Designing a minibinder against a cystatin domain-containing protein

Our target is a cystatin domain-containing protein, or possibly one domain of it. The site is a patch of strands bordered by loops rich in proline, arginine and tryptophan.

The target sequence: MSSIPDAEPARPWRPQDGPRPTVWTWPRTDRPALRVMSGGQWRHASVIARQDWADGTVRYQVEVDLRGDTATRIALYQWPQPGLAVARRSAHEPTQRVDETWQGDMPHRGPVEAGPRRSGESG

Our starting binder, a helical protein of 66 residues: SEEEENLSPEEMDEYLTRAFKMLERKAGIKYSEEEYDFYKNMYKIIYITQSKSLAFKLLRELEAIQ

Predicted starting complex, target first:
């Protein structure tokens, strides 16, 4: 007999932890989700990003409603741990995010491939 | 819903620099250049892929945990 412990949140990265993590994201419309044990209940957490740390560990940046009151917060969790479970997998491979160039949503695509940002976006 | 004009690259960088300097002041700490670069990038990632409101929550969470 054992109960599942609450998920243990991870602290944000600092330089003493080693080189900065590699960050990966999914399309906004197909992000993975985790279940996070909190207060004895599984809470839904939408995955914002995966961080691959230099020590070989993986951490997920999530939006989670830890209290069930619709007030979500951002949290970071190391994977795997007993208090985390897969709730939904993405059908897409994640994209590595490098230093973001603030020019809309194309930081990793090289030069510009779409028309003007305001009205030329594929829409 | 908050409809705002997109910030220019320079305006966004200035906003984030000011935000992180405010966090340093409140927490009594100094972020290294690497930390500035990483967390500015995290803010932009969340802003692009989620929302401005959620990106702002990142700043609040960083403040809370110092």
């Amino acid at each position: 007999m054992s109960s599942i412990p609450d998920a243990e949140p991870a602290r944000p990265w600092r330089p003493q932890d080693g080189p900065r993590p590699t960050v990966w994201t999914w399309p906004r419309t197909d992000r993975p989700a985790l279940r996070v044990m909190s207060g004895g209940q599984w809470r839904h957490a939408s995955v914002i990003a995966r961080q691959d740390w230099a020590d070989g560990t993986v951490r997920y940046q999530v939006e989670v409603d830890l209290r069930g009151d619709t007030a979500t917060r951002i949290a970071l969790y190391q994977w795997p741990q007993p208090g985390l479970a897969v709730a939904r997998r993405s059908a897409h491979e994640p994209t590595q995010r490098v230093d973001e160039t603030w020019q809309g949503d194309m930081p990793h695509r090289g030069p510009v491939e779409a028309g003007p940002r305001r009205s030329g976006e594929s829409g | 819903s908050e409809e705002e004009e997109n910030l220019s690259p320079e305006e966004m960088d200035e906003y984030l620099t000011r935000a992180f300097k405010m966090l340093e002041r409140k927490a009594g700490i100094k972020y290294s250049e690497e930390e500035y670069d990483f967390y500015k990038n995290m803010y932009k990632i969340i802003y692009i892929t989620q929302s401005k409101s959620l990106a702002f929550k990142l700043l609040r969470e960083l403040e809370a945990i110092q």

Nobody has measured binding here; every structure and outcome is a computed prediction.

1. We begin with binder mutations F38M and Y47M, in helix 2. F38 rests against target W13, R20, P21 and V23, while Y47 has no steady partner. Relative to the starting design, the predicted interaction is far weaker. No reliable binding arrangement emerges, and we cannot tell which mutation is responsible.

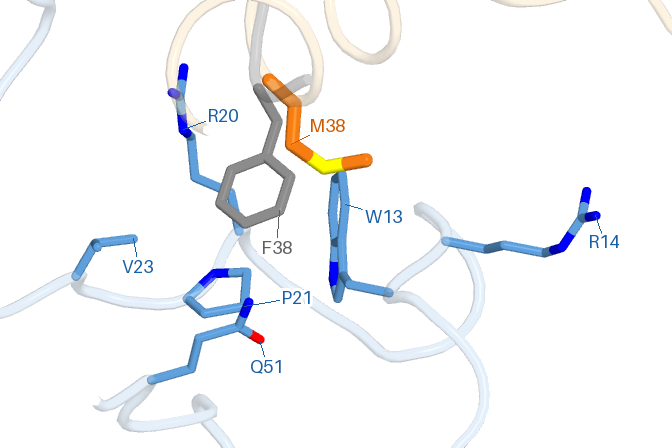
F38M laid onto the earlier pose, old side chain gray and new orange, with target W13, R20, P21 and V23 in blue. The close-ups each come from a single predicted structure, whose polar contacts are dashed; the text counts only contacts that most of the models share.

2. In helix 3, we try L54A and L58Y. L54 sits against target I48, E63 and I74; L58 only grazes I74. Were the binder to take both, predicted binding would improve, so this becomes the running best. A54 recedes, while Y58 meets target Q61 and I74. Plausibly, the larger ring reaches a surface that leucine could not cover.

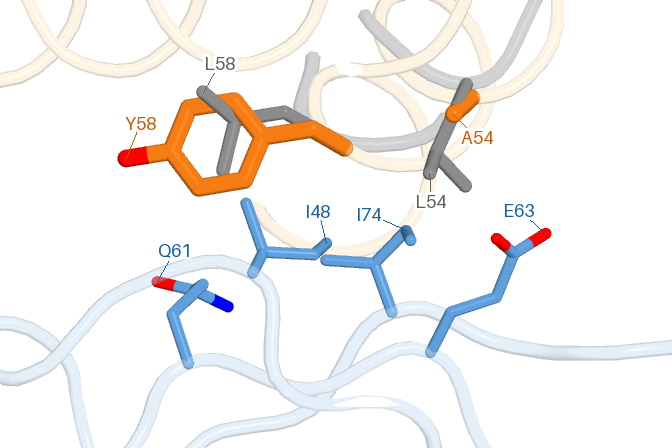
L54A and L58Y beside target I48, Q61, E63 and I74.

3. Next come E34F and Q66Y. E34, in helix 2, leans on target W13; the terminal Q66 has no lasting contact. The computed verdict is destabilizing for binding. Y66 reaches target R14, but F34 merely brushes W13 and P15, suggesting that the ring fits less well than glutamate.

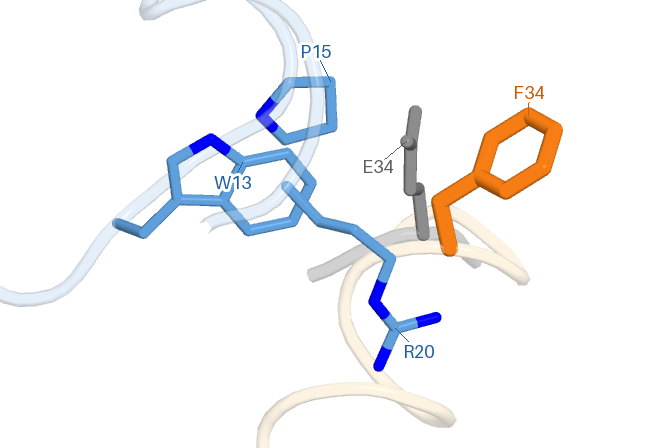
E34F beside target W13, P15 and R20.

4. Now consider P9V in helix 1 and Q50W in helix 2. P9 touches target W102; Q50 hydrogen-bonds to target R28 and R31 and touches I48. The predicted interaction is about as strong as the running best's. V9 adds target M106, and W50 spreads over target R31, S46, V47, I48 and E63. Binder K57 loses its salt bridge to target E63, perhaps offsetting those gains.

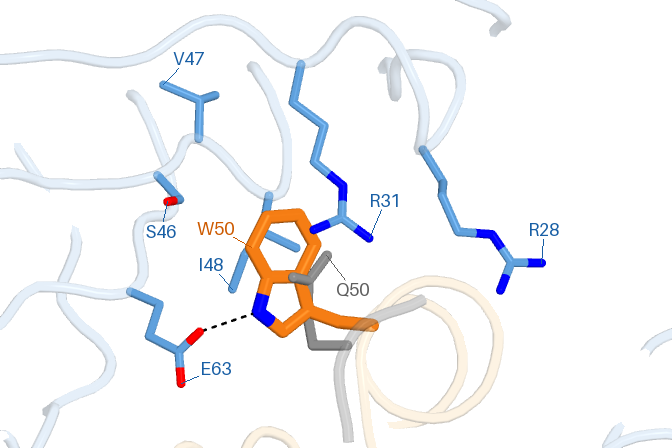
Q50W among target R31, S46, V47, I48 and E63.

5. This variant pairs F38I with K44I. F38 occupies the patch around target W13, and K44 lies against target E100 and W102. Adopting both would bring a large predicted loss of binding. The binder finds no convincing placement; isoleucine's early branching may suit these helical positions poorly.

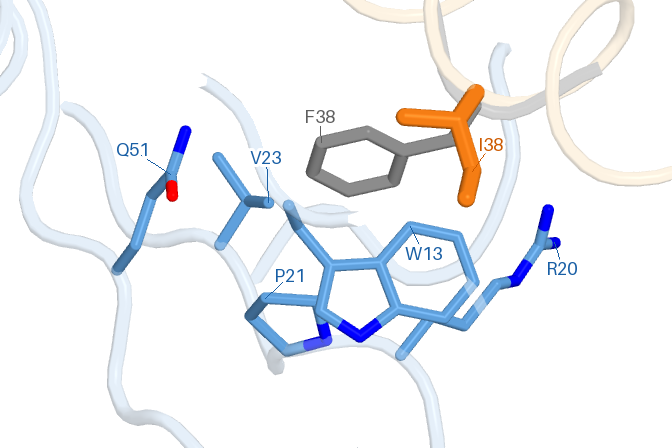
F38I laid onto the earlier pose, near target W13, R20, P21 and V23.

6. F38L changes that same ring by target W13, while Q66Y changes the free terminus. The computed verdict is roughly neutral. L38 keeps target W13 and P21, and Y66 hydrogen-bonds to target R14. Leucine may preserve enough hydrophobic contact, although the tyrosine could be compensating.

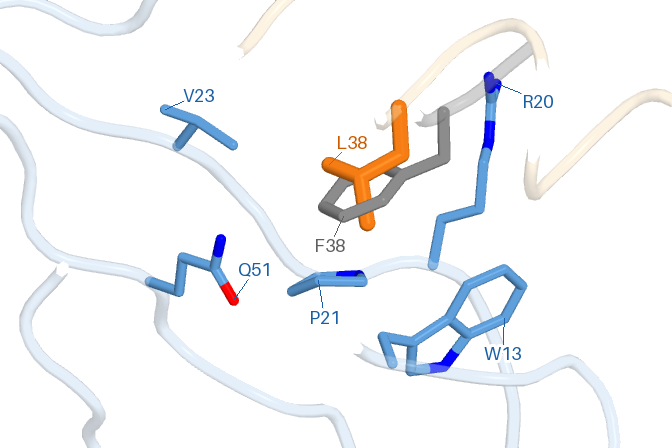
F38L beside target W13, R20, P21 and V23.

7. E34Y and E35Y replace neighboring glutamates, the first touching target W13, the second target R14 and P15. Relative to the running best, the modelled interaction is much weaker, with no dependable structure of the complex. Added bulk, or lost negative charge near the target's arginines, could be the cause.

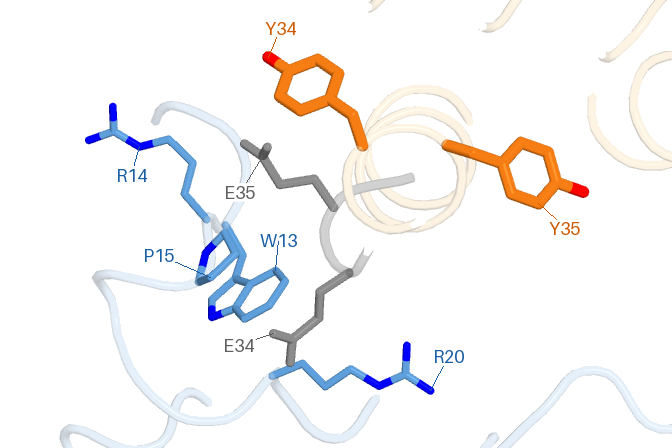
E34Y and E35Y laid onto the earlier pose, near target W13, R14, P15 and R20.

8. Now take K44N and Y58L. K44 contacts target E100 and W102; Y58 covers target Q61 and I74. With these mutations, we would expect a loss of binding. Both replacements only skim the target, suggesting that reach matters at one or both positions.

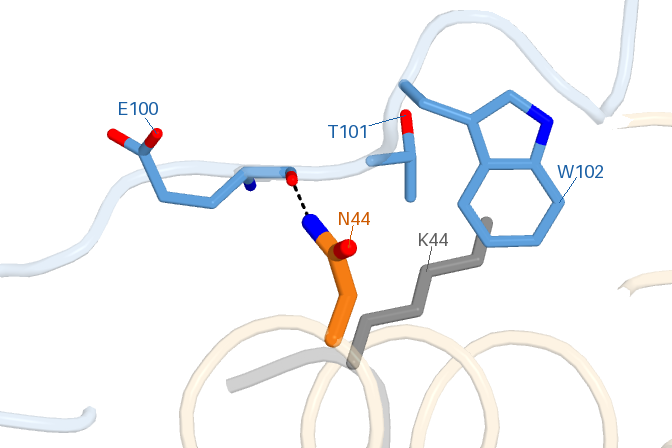
K44N beside target E100, T101 and W102.

9. Here E35R accompanies K57Q. E35 touches target R14 and P15, while K57, in helix 3, pairs with target E63 and hydrogen-bonds to T72. The computed verdict is strongly destabilizing, leaving no trustworthy contacts to inspect. Repulsion between the new arginine and target R14 is one possible explanation.

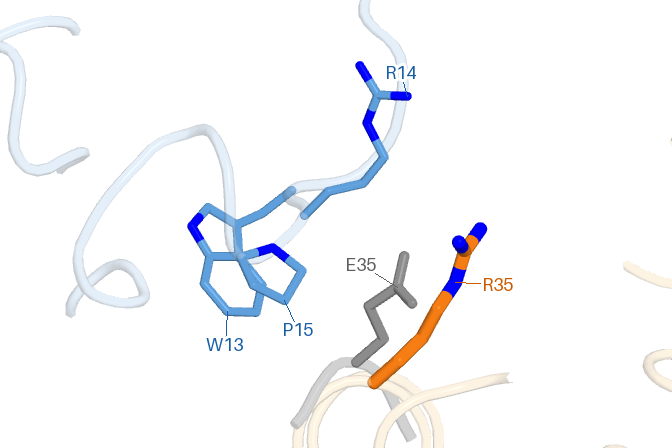
E35R laid onto the earlier pose, near target W13, R14 and P15.

10. We turn to S1G and E35Q. S1 has no steady target contact, and E35 lies against target R14 and P15. The predicted interaction is stronger, and both mutations join the running best. G1 stays free and Q35 keeps the same partners, so local contacts do not explain the gain. Farther away, binder T49 gains a backbone hydrogen bond to target R31, and binder Q50 bonds to target S46 and E63.

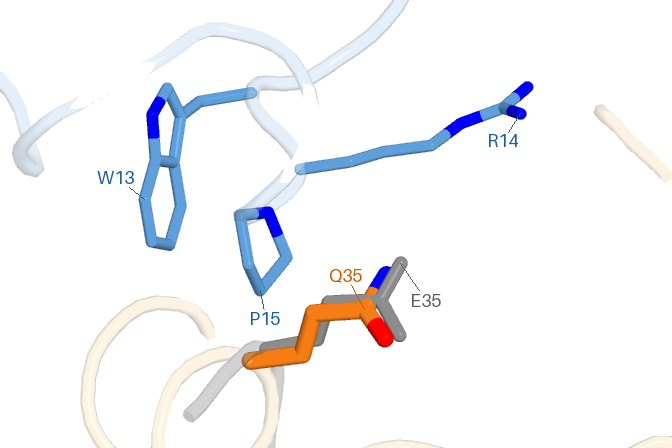
E35Q beside target W13, R14 and P15.

11. Next, F38M returns with Q50D. F38 spans target W13, R20, P21 and V23; Q50 hydrogen-bonds to target R28, R31, S46 and E63. Taking both would leave predicted binding about unchanged. M38 keeps all those partners but V23. D50 forms a salt bridge with target R31 but sits near the like-charged E63, so attraction and repulsion may cancel. Methionine's acceptability here casts suspicion on Y47M in the first variant, though the backgrounds differ.

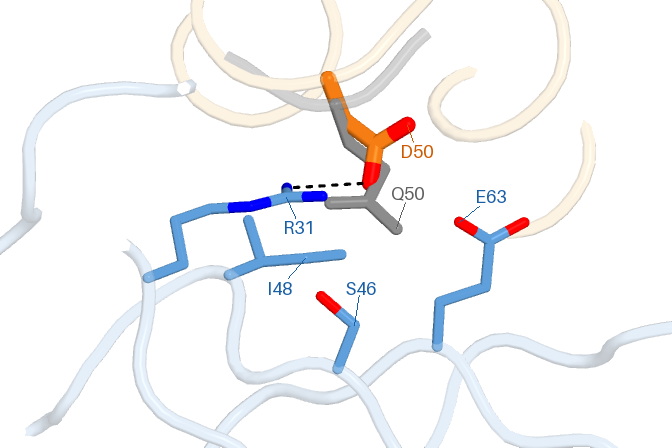
Q50D among target R31, S46, I48 and E63.

12. Consider I46M and E61D. I46, in helix 2, touches target I48; E61, in helix 3, forms a salt bridge with target R73 and rests on I74. The computed verdict is destabilizing. M46 adds target Q61, while D61 bonds to the backbone of target I74 but loses the salt bridge. Aspartate may be too short to maintain that pairing.

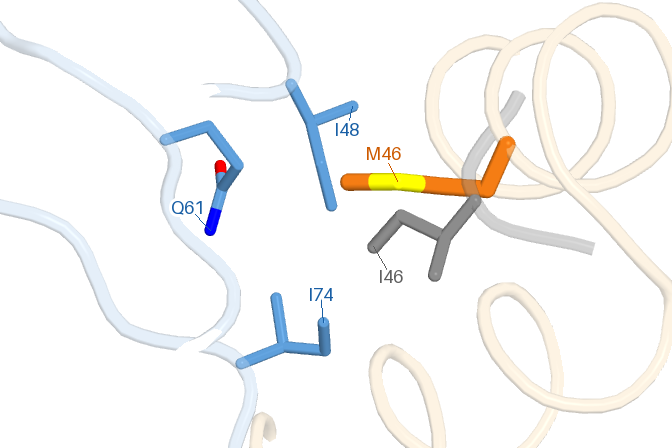
I46M beside target I48, Q61 and I74.

13. This variant carries Q35M and F38A. Q35 touches target R14 and P15, and F38 covers the adjoining W13 patch. Against the running best, the predicted interaction is far weaker, without a credible bound arrangement. Alanine probably leaves that patch uncovered, though Q35M may contribute.

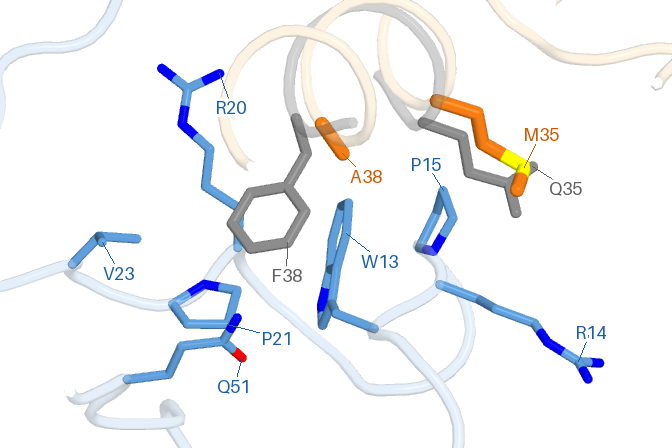
F38A and Q35M laid onto the earlier pose, near target W13, R14, P15 and P21.

14. Now we try I45L and I65A. I45, in helix 2, contacts target V23 and R97; I65, ending helix 3, touches target P12. Together they would improve predicted binding, and both enter the running best. L45 meets target T25, I48 and R97, while A65 still touches P12. Leucine's shape may fit the strands better, but neither mutation is tested alone.

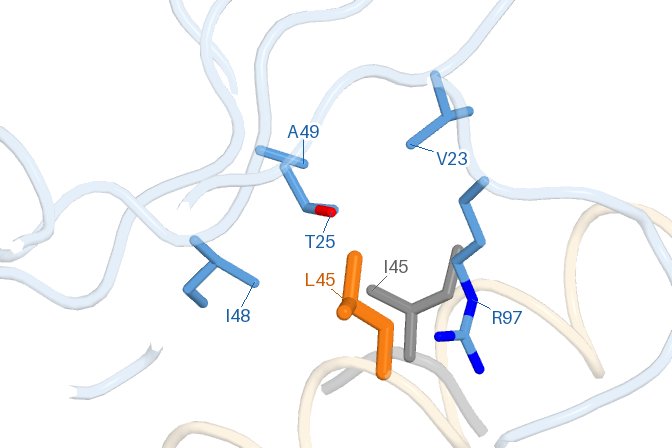
I45L among target V23, T25, I48 and R97.

15. Next are I48E and Q50N. The binder's I48 touches target W102 and makes a backbone hydrogen bond with target R28; Q50 bonds to target R31 and E63. The computed verdict is essentially neutral. N50 preserves those bonds, while E48 exchanges the W102 contact for a salt bridge with target R97, apparently an even trade.

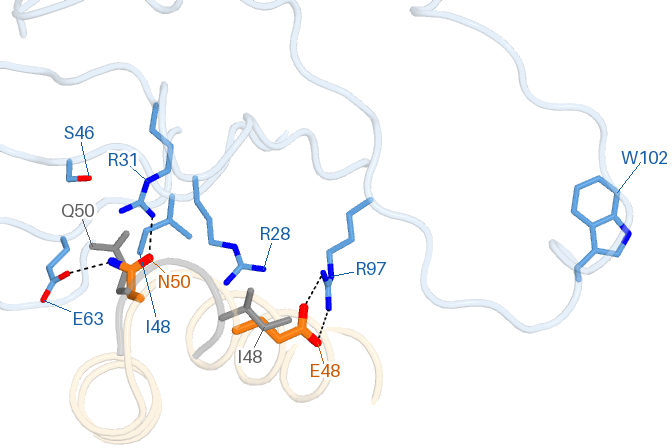
Q50N and I48E among target R28, R31, E63, R97 and W102.

16. F38K and L45E alter the ring by target W13 and the leucine against target T25, I48 and R97. Relative to the running best, the modelled interaction is much weaker. No reliable complex emerges, plausibly because burying charges at hydrophobic contacts means stripping away their water.

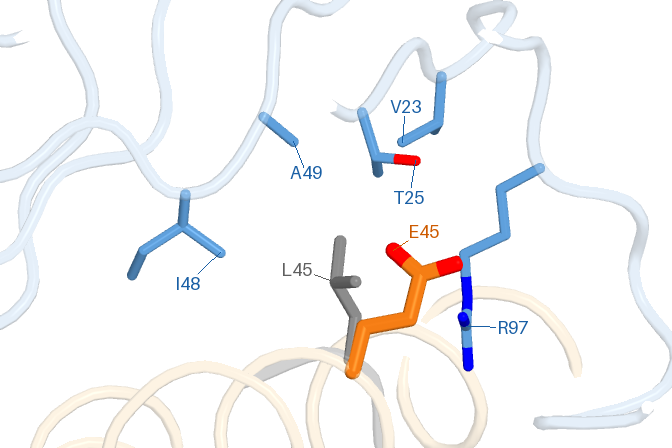
L45E laid onto the earlier pose, near target V23, T25, I48 and R97.

The overall best is variant 14, carrying S1G, E35Q, I45L, L54A, L58Y and I65A. It is predicted to bind far better than the start, with a confidently modelled interface.

Its sequence: GEEEENLSPEEMDEYLTRAFKMLERKAGIKYSEEQYDFYKNMYKLIYITQSKSAAFKYLRELEAAQ

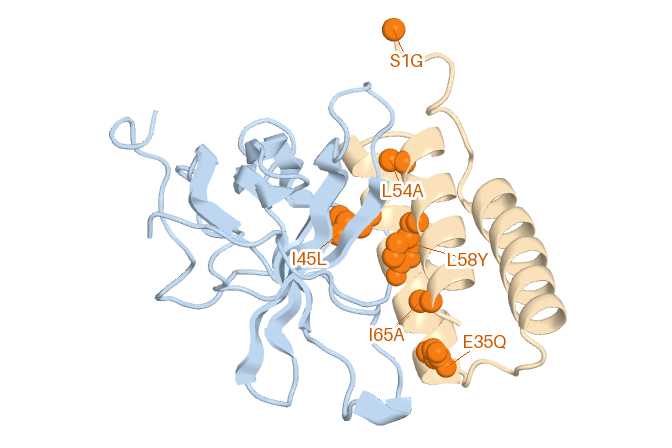
The whole final complex, target pale blue and binder pale orange, with side chains that differ from the start as orange spheres.

So what does this target want? The predictions favor a hydrophobic center on binder helix 2: F38 against the target's W13 patch, with M42, L45 and I46 across its strands. Leucine or methionine can serve at binder position 38 in some combinations. On helix 3, they favor a small residue at 54 together with tyrosine at 58, over target I74.

Around that center, the favored binder keeps E34 and Q35 by target W13 and P15, a long K44 against target W102, and a hydrogen-bonding residue at 50 facing target R31 and E63. K57 bonds to target T72, and E61 pairs with target R73.

Because mutations come in pairs, the warnings are tentative. The predictions argue against alanine or isoleucine at binder position 38, charges at 38 and 45, aromatic rings at 34 and 35, arginine at 35, and shorter side chains at 44, 58 and 61.